# A minibinder against a nucleoside diphosphate kinase-like domain

Our starting design was an 80-residue minibinder that laid its first helix and first strand against the target, a nucleoside diphosphate kinase-like domain-containing protein from a marine sediment metagenome. All structures and binding effects described here were computed, not measured.

Target: MAKELAYVLIDPYTIRKSRTGGVINRLLSWGRLNLVAARMLAPSRKLVEECAEEVLCRPLKNQNEKKIFEEIRKYLFTNCLPRKNGFPPRVMLLLFEGEDAIEEVKQVVGHITKVSVGETIRGTYGDYVEEDGKITYFEPAVFIGTDKEEIKKVGLSEMRQSKNADSKKGIG

Starting design: GSIIEFLFFLFDLLDKYFDNDKSKNFLDIFIIFNLNDDDDDDDFSLYLELIFKDGDKIKTKEAPVKSVEELKEFFKSVFQ

The two are predicted to dock like this:
């Protein structure tokens, strides 16, 4: 049986705080994930839009869920694209494989609104504060895909399978 | 294990090289992992492909890397 693929996108804030190793250690320590590839890059607008579409294309269950998805989209476009007077931000795209990789990644990453748990990546590195029904702090730390077709778009397309990389892996 | 320590070092290094005011010199890095399941700490390899600017020119450096020392040398030779 072919192993399932999952991606994790680490945001620029987490990179700036030197937390990338901690994120990866958590994902690998939780268990049945193999790290296949990594790419650190300035994301294209297309990549950011694809990540935002993954979030926005899911059926919304309630007004609180809609509020969170709108904040995720705002965060992606505000923080992952070039600012008015700065260098392009960087993201780290990780590709994992495993028997149940998508669900395992979801569990290690955790829910954005449960950041105080401390066991998940978002509980350790994320931040979410709501006051009077308004989100006043929002730091998701990472983004993930939960739809297999979106994972193909983001993970495989952006992890260009270089002929040189594939051939070096084969001779090893 | 030792593979985890190596990965932590690698990604800490990447965070530092890509998160400074000179980050526009580093455009893209792509890494393929060949991590040995036998848990031999000295038997792992990466394949790195770095795209960077040298003045007005865009250059690529790529190599297999099997140790912390080779990793340091890979990036040192970019910054001459």
């Amino acid at each position: 049986m072919a192993k399932e693929l999952a991606y994790v996108l680490i945001d620029p804030y987490t990179i700036r705080k030197s937390r990338t190793g901690g994120v990866i250690n958590r994902l690998l320590s939780w268990g049945r994930l193999n790290l296949v590839a990594a790419r650190m890059l300035a994301p294209s607008r297309k990549l950011v839009e694809e990540c935002a579409e993954e979030v926005l294309c899911r059926p919304l269950k309630n007004q609180n869920e809609k509020k969170i998805f709108e904040e995720i989209r705002k965060y992606l476009f505000t923080n992952c694209l070039p600012r008015k007077n700065g260098f392009p931000p960087r993201v780290m795209l990780l590709l994992f494989e495993g028997e149940d990789a998508i669900e395992e990644v979801k569990q290690v990453v955790g829910h954005i609104t449960k950041v105080s748990v401390g066991e998940t990546i978002r509980g350790t590195y994320g931040d979410y504060v709501e006051e009077d029904g308004k989100i006043t702090y929002f730091e998701p730390a990472v983004f993930i895909g939960t739809d297999k077709e979106e994972i193909k778009k983001v993970g495989l397309s952006e992890m260009r399978q270089s002929k040189n990389a594939d051939s070096k892996k084969g001779i090893g | 294990g030792s593979i985890i320590e190596f990965l932590f070092f690698l990604f800490d290094l990447l965070d530092k090289y890509f998160d400074n005011d000179k980050s526009k010199n580093f455009l893209d890095i792509f890494i393929i992992f060949n991590l040995n399941d036998d848990d031999d700490d000295d038997d792992f390899s990466l394949y790195l492909e770095l795209i960077f600017k040298d003045g007005d020119k865009i250059k690529t450096k790529e190599a297999p890397v099997k140790s912390v020392e080779e990793l340091k040398e890979f990036f040192k030779s970019v910054f001459q």

On the binder's helix, Phe11 sat among the target's Thr20, Ile24, Leu35, Ala38, Met92 and Leu94, while Asp15 hydrogen-bonded to target Thr20. Along the binder's strand, Ile29, Ile31 and Phe33 paired backbone to backbone with the target's Met40, Ala38 and Val36.

Every substitution below was made in the binder, and each candidate was compared with the template, meaning the best design so far.

## Phe33Ile + Asn34Tyr + Glu62Lys + Val78Ile

Phe33Ile + Asn34Tyr + Glu62Lys + Val78Ile was predicted to be strongly deleterious. Phe33 had covered the target strand from Leu35 to Ala38, Glu62 had grazed target Asn164, and the other two positions had made no lasting contact. The candidate could not be placed reliably on the target, leaving the cause open.

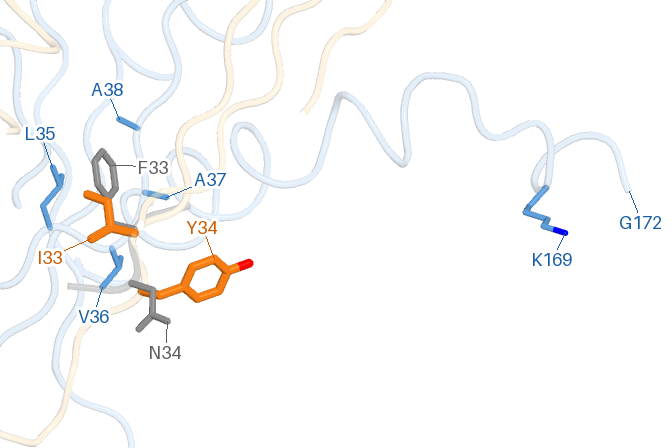
Phe33Ile and Asn34Tyr are shown near target Leu35 to Ala38, with old side chains gray, new ones orange and target residues blue. In every panel, a dashed line is a polar contact in that particular model; the text follows the consensus of the predictions, so the two can differ.

## Asp21His + Phe30Lys + Ile32Gln + Glu62Asp

We expected Asp21His + Phe30Lys + Ile32Gln + Glu62Asp to reduce affinity sharply. No dependable binding geometry emerged. Of these positions, only Phe30 had made substantial contact, against the target's Arg39 and Met159. A lysine there may have put like charges together, though its effect was not isolated.

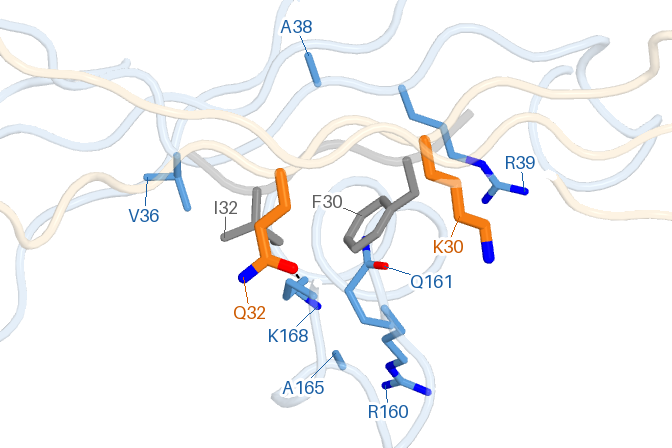
Phe30Lys and Ile32Gln appear with target Val36, Arg39 and Lys168.

## Leu27Tyr + Asp28Ala + Phe33Ala + Glu62Asp

For Leu27Tyr + Asp28Ala + Phe33Ala + Glu62Asp, the prediction was severely deleterious, with placement again uncertain. Asp28 had formed salt bridges with the target's Arg39 and Arg160. Alanine offered neither that charge nor the nonpolar bulk of Phe33, so the strand plausibly lost support at both ends.

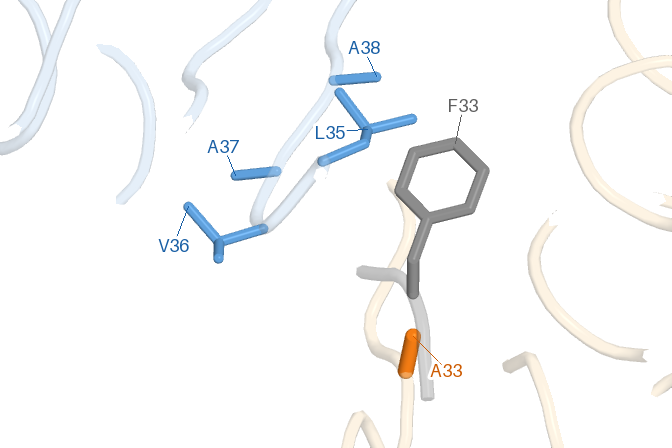
Phe33Ala is drawn beside target Leu35 to Ala38.

## Leu14Ile + Asp19Asn + Phe33Ile + Glu62Lys

Leu14Ile + Asp19Asn + Phe33Ile + Glu62Lys was expected to reduce affinity greatly. Ile14 still touched target Met40. Ile33 kept its backbone bond to target Val36, but its packing narrowed to Leu35. Meanwhile, Asn19 gained hydrogen bonds to the target's Ile15 backbone and Ser18, and Lys62 formed a salt bridge with target Asp166. This mix of gains and losses did not explain so large a drop.

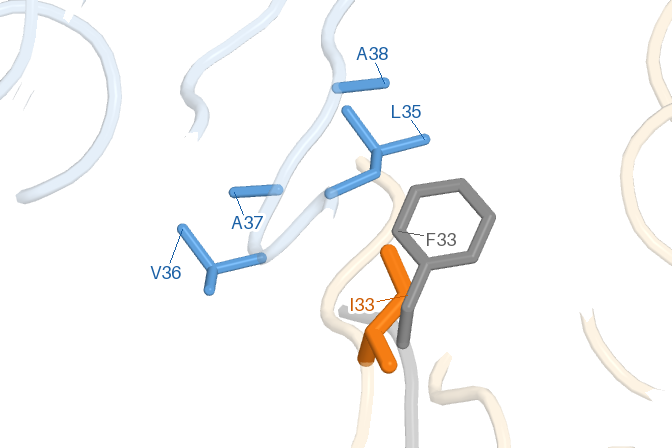
Phe33Ile is shown against target Leu35 to Ala38.

## Asp19Lys + Asp21Thr + Phe30Trp + Tyr47Trp

Asp19Lys + Asp21Thr + Phe30Trp + Tyr47Trp was predicted to be highly deleterious. The larger ring of Trp30 extended its packing to the target's Glu158 and Ser162, while Trp47 lost a faint contact with target Asn164. Lys19 hydrogen-bonded to the target's Arg16 backbone and Ser18, but brought positive charge beside that arginine, a possible cost. More contact did not mean better predicted binding.

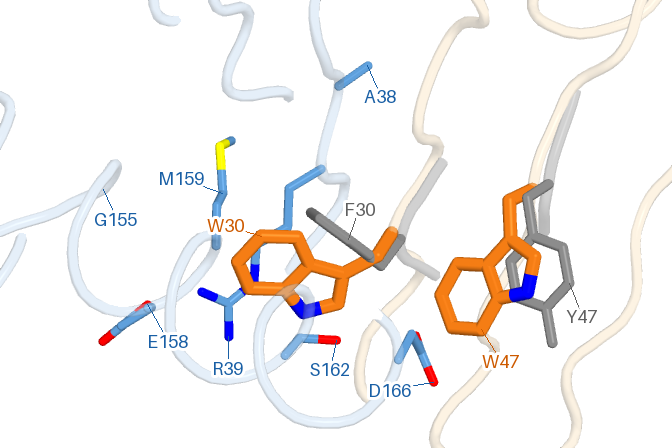
Phe30Trp and Tyr47Trp appear with target Arg39, Glu158, Met159 and Ser162.

## Ile29Ala + Phe30Pro

A steep reduction in affinity was expected from Ile29Ala + Phe30Pro. The model found no convincing placement. Ile29 had packed against target Met40, and Phe30 against target Arg39 and Met159. Both side chains shrank, and proline, with its constrained backbone and missing amide hydrogen, probably distorted the pairing strand.

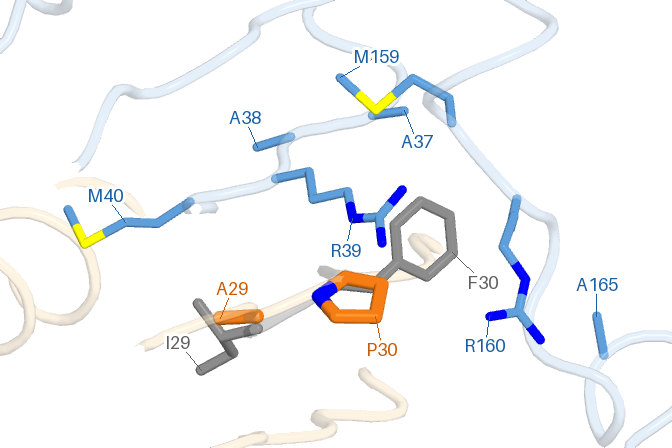
Ile29Ala and Phe30Pro are drawn near target Arg39, Met40 and Met159.

## Asp19Asn + Leu27Lys

Asp19Asn + Leu27Lys was predicted to be deleterious. Where Asp19 had only brushed target Arg16, Asn19 packed against it and hydrogen-bonded to the target's Ile15 backbone. However, Lys27 lost the leucine's light contact with target Arg90, and binder Ile29 stopped packing against target Met40. Positive charge near Arg90 may have unsettled this end of the strand.

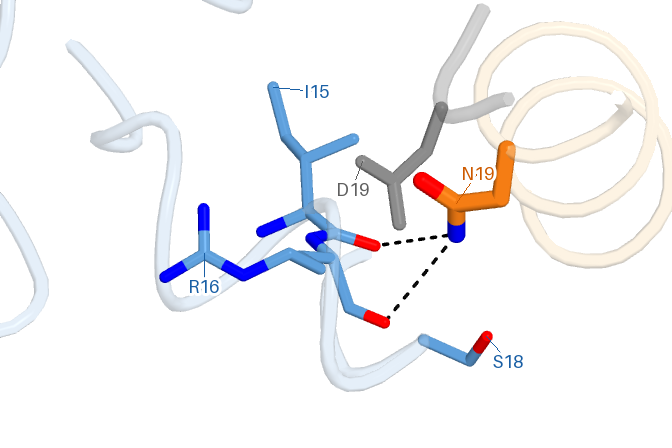
Asp19Asn is shown with target Ile15, Arg16 and Ser18.

## Phe11Ile + Asp15Leu + Asp19Phe + Lys24Glu

We expected Phe11Ile + Asp15Leu + Asp19Phe + Lys24Glu to reduce affinity substantially. Ile11 gave up the ring's broad hydrophobic packing and only skimmed target Met92. Leu15, whose side chain cannot hydrogen-bond, left target Thr20 for Met40. Phe19 found no stable partner, and Glu24 held only loosely to target Phe87. The binder shifted, probably because its helix had lost both nonpolar and polar anchors.

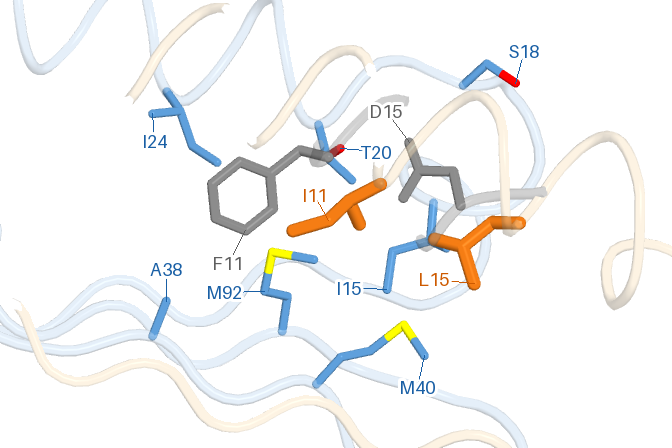
Phe11Ile and Asp15Leu appear among target Thr20, Ile24, Met40 and Met92.

## Asp12Asn + Asp19Asn + Asp39Pro + Asp42Ser

Asp12Asn + Asp19Asn + Asp39Pro + Asp42Ser was expected to enhance affinity, and this candidate became the template. Asn19 packed against target Arg16 and hydrogen-bonded to the target backbone at Ile15 and Arg16; unlike aspartate, an amide side chain can donate to carbonyls. Asn12 added a light touch on target Gly21, while loop positions 39 and 42 remained without steady contacts.

Asp19Asn had also appeared in two losing candidates, so the credit belonged to the combination.

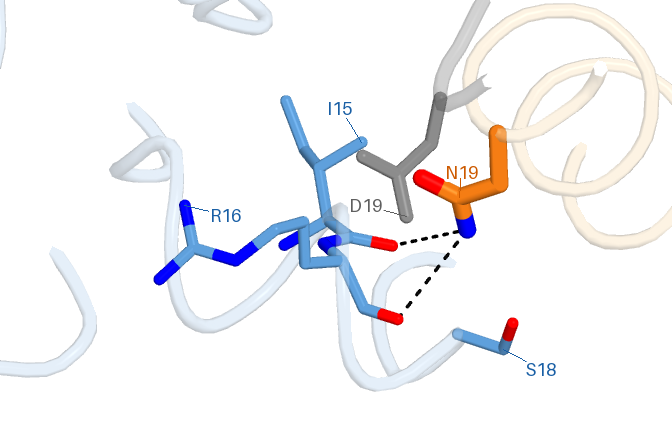
Asp19Asn is drawn beside target Ile15, Arg16 and Ser18.

## Lys16Asp + Phe33Ile

Lys16Asp + Phe33Ile was predicted to be beneficial, and both substitutions passed into the template. Position 16 made no persistent contact before or after. Ile33 gave up target Ala38 but retained Leu35, Val36 and Ala37, and added a backbone hydrogen bond to target Lys168. On the binder's helix, Ile4, Leu7 and Phe8 picked up the target's Leu28, Leu35 and Asn25, respectively.

Isoleucine favors strands and may have let the binder settle more closely. Yet it had featured in two heavy predicted losses, both with Glu62Lys, so any benefit apparently depended on context.

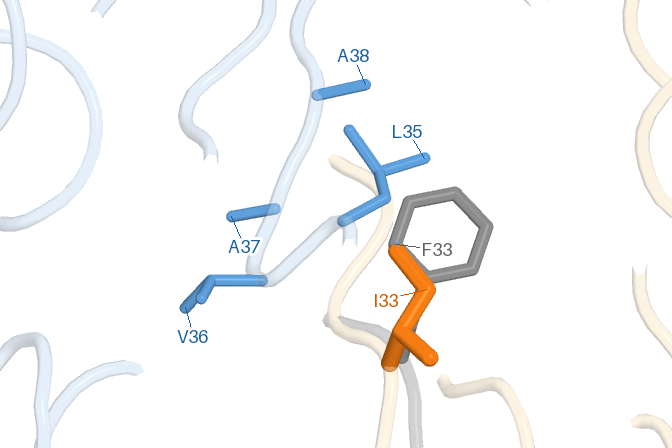
Phe33Ile appears alongside target Leu35 to Ala38.

## Asp15Glu + Ile29Pro + Phe30Leu + Ile33Val

The prediction for Asp15Glu + Ile29Pro + Phe30Leu + Ile33Val was strongly deleterious. Glu15 preserved the hydrogen bonds to target Arg19 and Thr20, and even Pro29 kept a backbone bond to target Met40. But Leu30 lost the target's Gln161 and Ser162, and Val33 lost its Ala37 and Lys168. The binder moved, with Asp28 switching its salt bridge from target Arg39 to Arg90. Smaller side chains and a proline may together have loosened the strand.

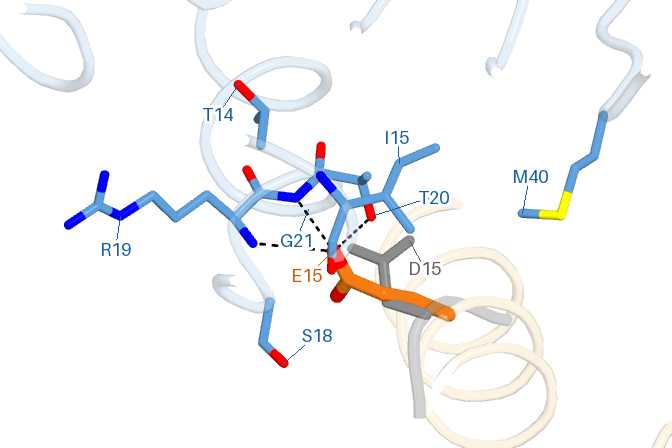
Asp15Glu is shown near target Ser18, Arg19 and Thr20.

## Phe18Pro + Ile31Ala

Phe18Pro + Ile31Ala was expected to reduce affinity drastically. No trustworthy complex was obtained. In the template, Phe18 lay against the target's Ile15, Met40, Phe87 and Arg90, and Ile31 against its Ala38. The pair removed hydrophobic bulk from both helix and strand, and proline probably disturbed the helix too.

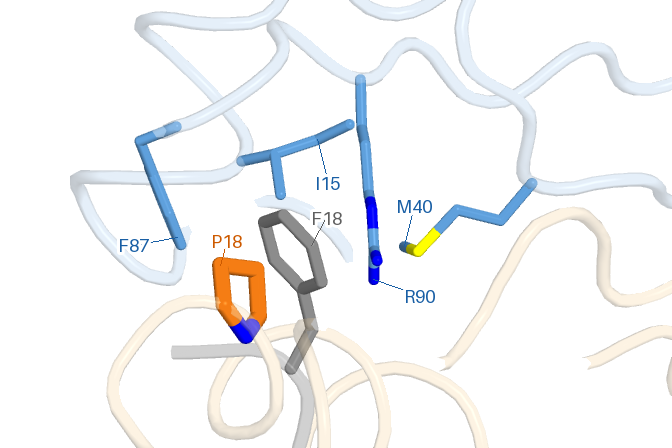
Phe18Pro is drawn with target Ile15, Met40, Phe87 and Arg90.

## Phe8Ala + Leu35Ile

We predicted Phe8Ala + Leu35Ile to be very deleterious. Ala8 no longer reached the target's Gly21 and Asn25, and binder Ile35 lost target Asn34. Packing also thinned at binder Leu7, Phe11 and Phe18. Glycine leaves a helix surface exposed for a large side chain to cover, so the missing ring may have mattered, although neither substitution was tried alone.

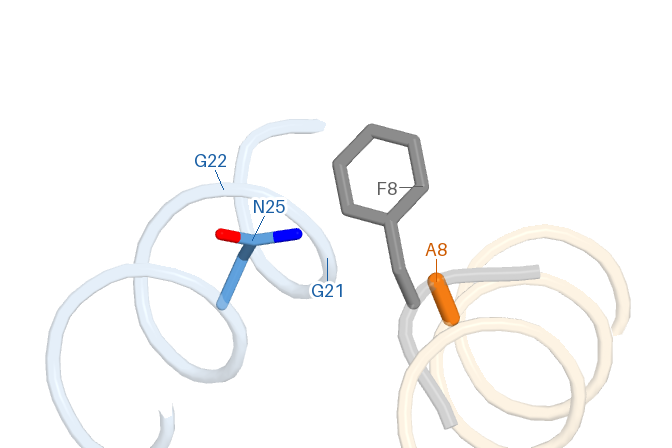
Phe8Ala appears opposite target Gly21, Gly22 and Asn25.

## Leu27Lys + Ile32Asp

A large reduction in affinity was expected with Leu27Lys + Ile32Asp. Lys27 kept the backbone hydrogen bond to target Arg90. Asp32 lost the isoleucine's packing against target Lys168 and formed no salt bridge in its place, while neighboring binder Ile33 and Leu35 also shed contacts. Aspartate suits strands poorly, which could explain the loosening, but Leu27Lys had accompanied an earlier loss as well.

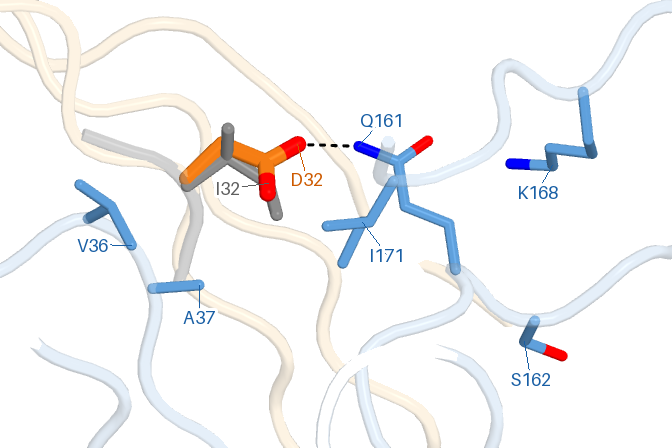
Ile32Asp is shown with target Val36, Ala37 and Lys168.

## Leu27Asp + Asp28Gln + Ile33Glu + Tyr47Ser

Leu27Asp + Asp28Gln + Ile33Glu + Tyr47Ser was predicted to be severely deleterious. Its position on the target remained unresolved. Gln28 lacked the charge that had paired with target Arg39, Glu33 put charge where the target offered a nonpolar patch, and Ser47 removed the ring that had rested on target Asn164. Any of these, or Asp27, could have contributed.

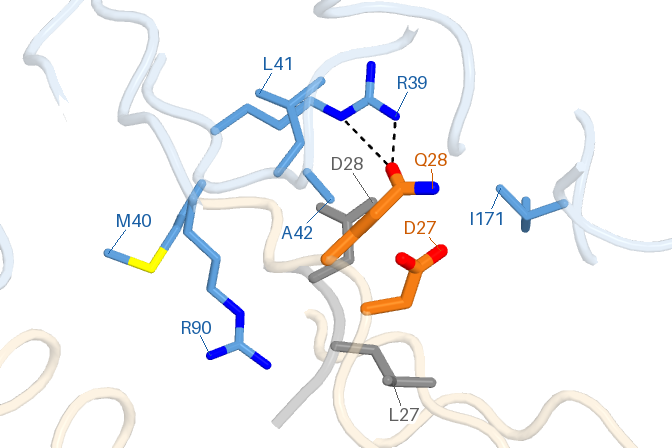
Leu27Asp and Asp28Gln appear near target Arg39, Leu41 and Arg90.

## The final design

The best design carried Asp12Asn + Lys16Asp + Asp19Asn + Phe33Ile + Asp39Pro + Asp42Ser. It was expected to enhance affinity over the start, and its interface was modelled with confidence.

Final design: GSIIEFLFFLFNLLDDYFNNDKSKNFLDIFIIINLNDDPDDSDFSLYLELIFKDGDKIKTKEAPVKSVEELKEFFKSVFQ

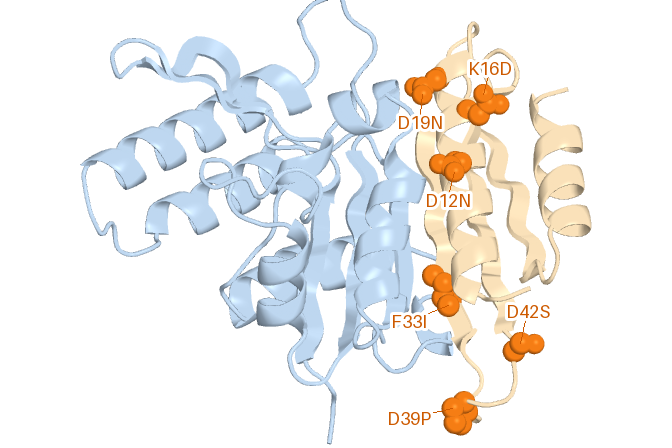
The final complex shows the target in pale blue, the binder in pale orange and side chains that differ from the start as orange spheres.

## What this target wanted from a binder

Because substitutions always came in groups, these preferences remained inferences. On the binder's helix, the predictions favored aromatic rings at 8, 11 and 18, covering the target's Gly21, its hydrophobic patch around Ile24 and Met92, and its Met40 and Phe87, respectively. They also favored an acidic hydrogen-bond acceptor at 15 facing target Thr20 and, in combination, amides at 12 and 19 facing the target backbone.

On the binder's strand, they favored backbone pairing through 29, 31 and 33, with isoleucine at each in the best design. Alongside went leucine at 27, aspartate at 28 for target Arg39, phenylalanine at 30 and a nonpolar residue at 32.

The predictions argued against prolines in the binding helix or strand, shrinking the aromatic anchors at 8, 11 and 18, and putting charge at 27, 30, 32 or 33. Added contacts alone were no assurance of better predicted binding.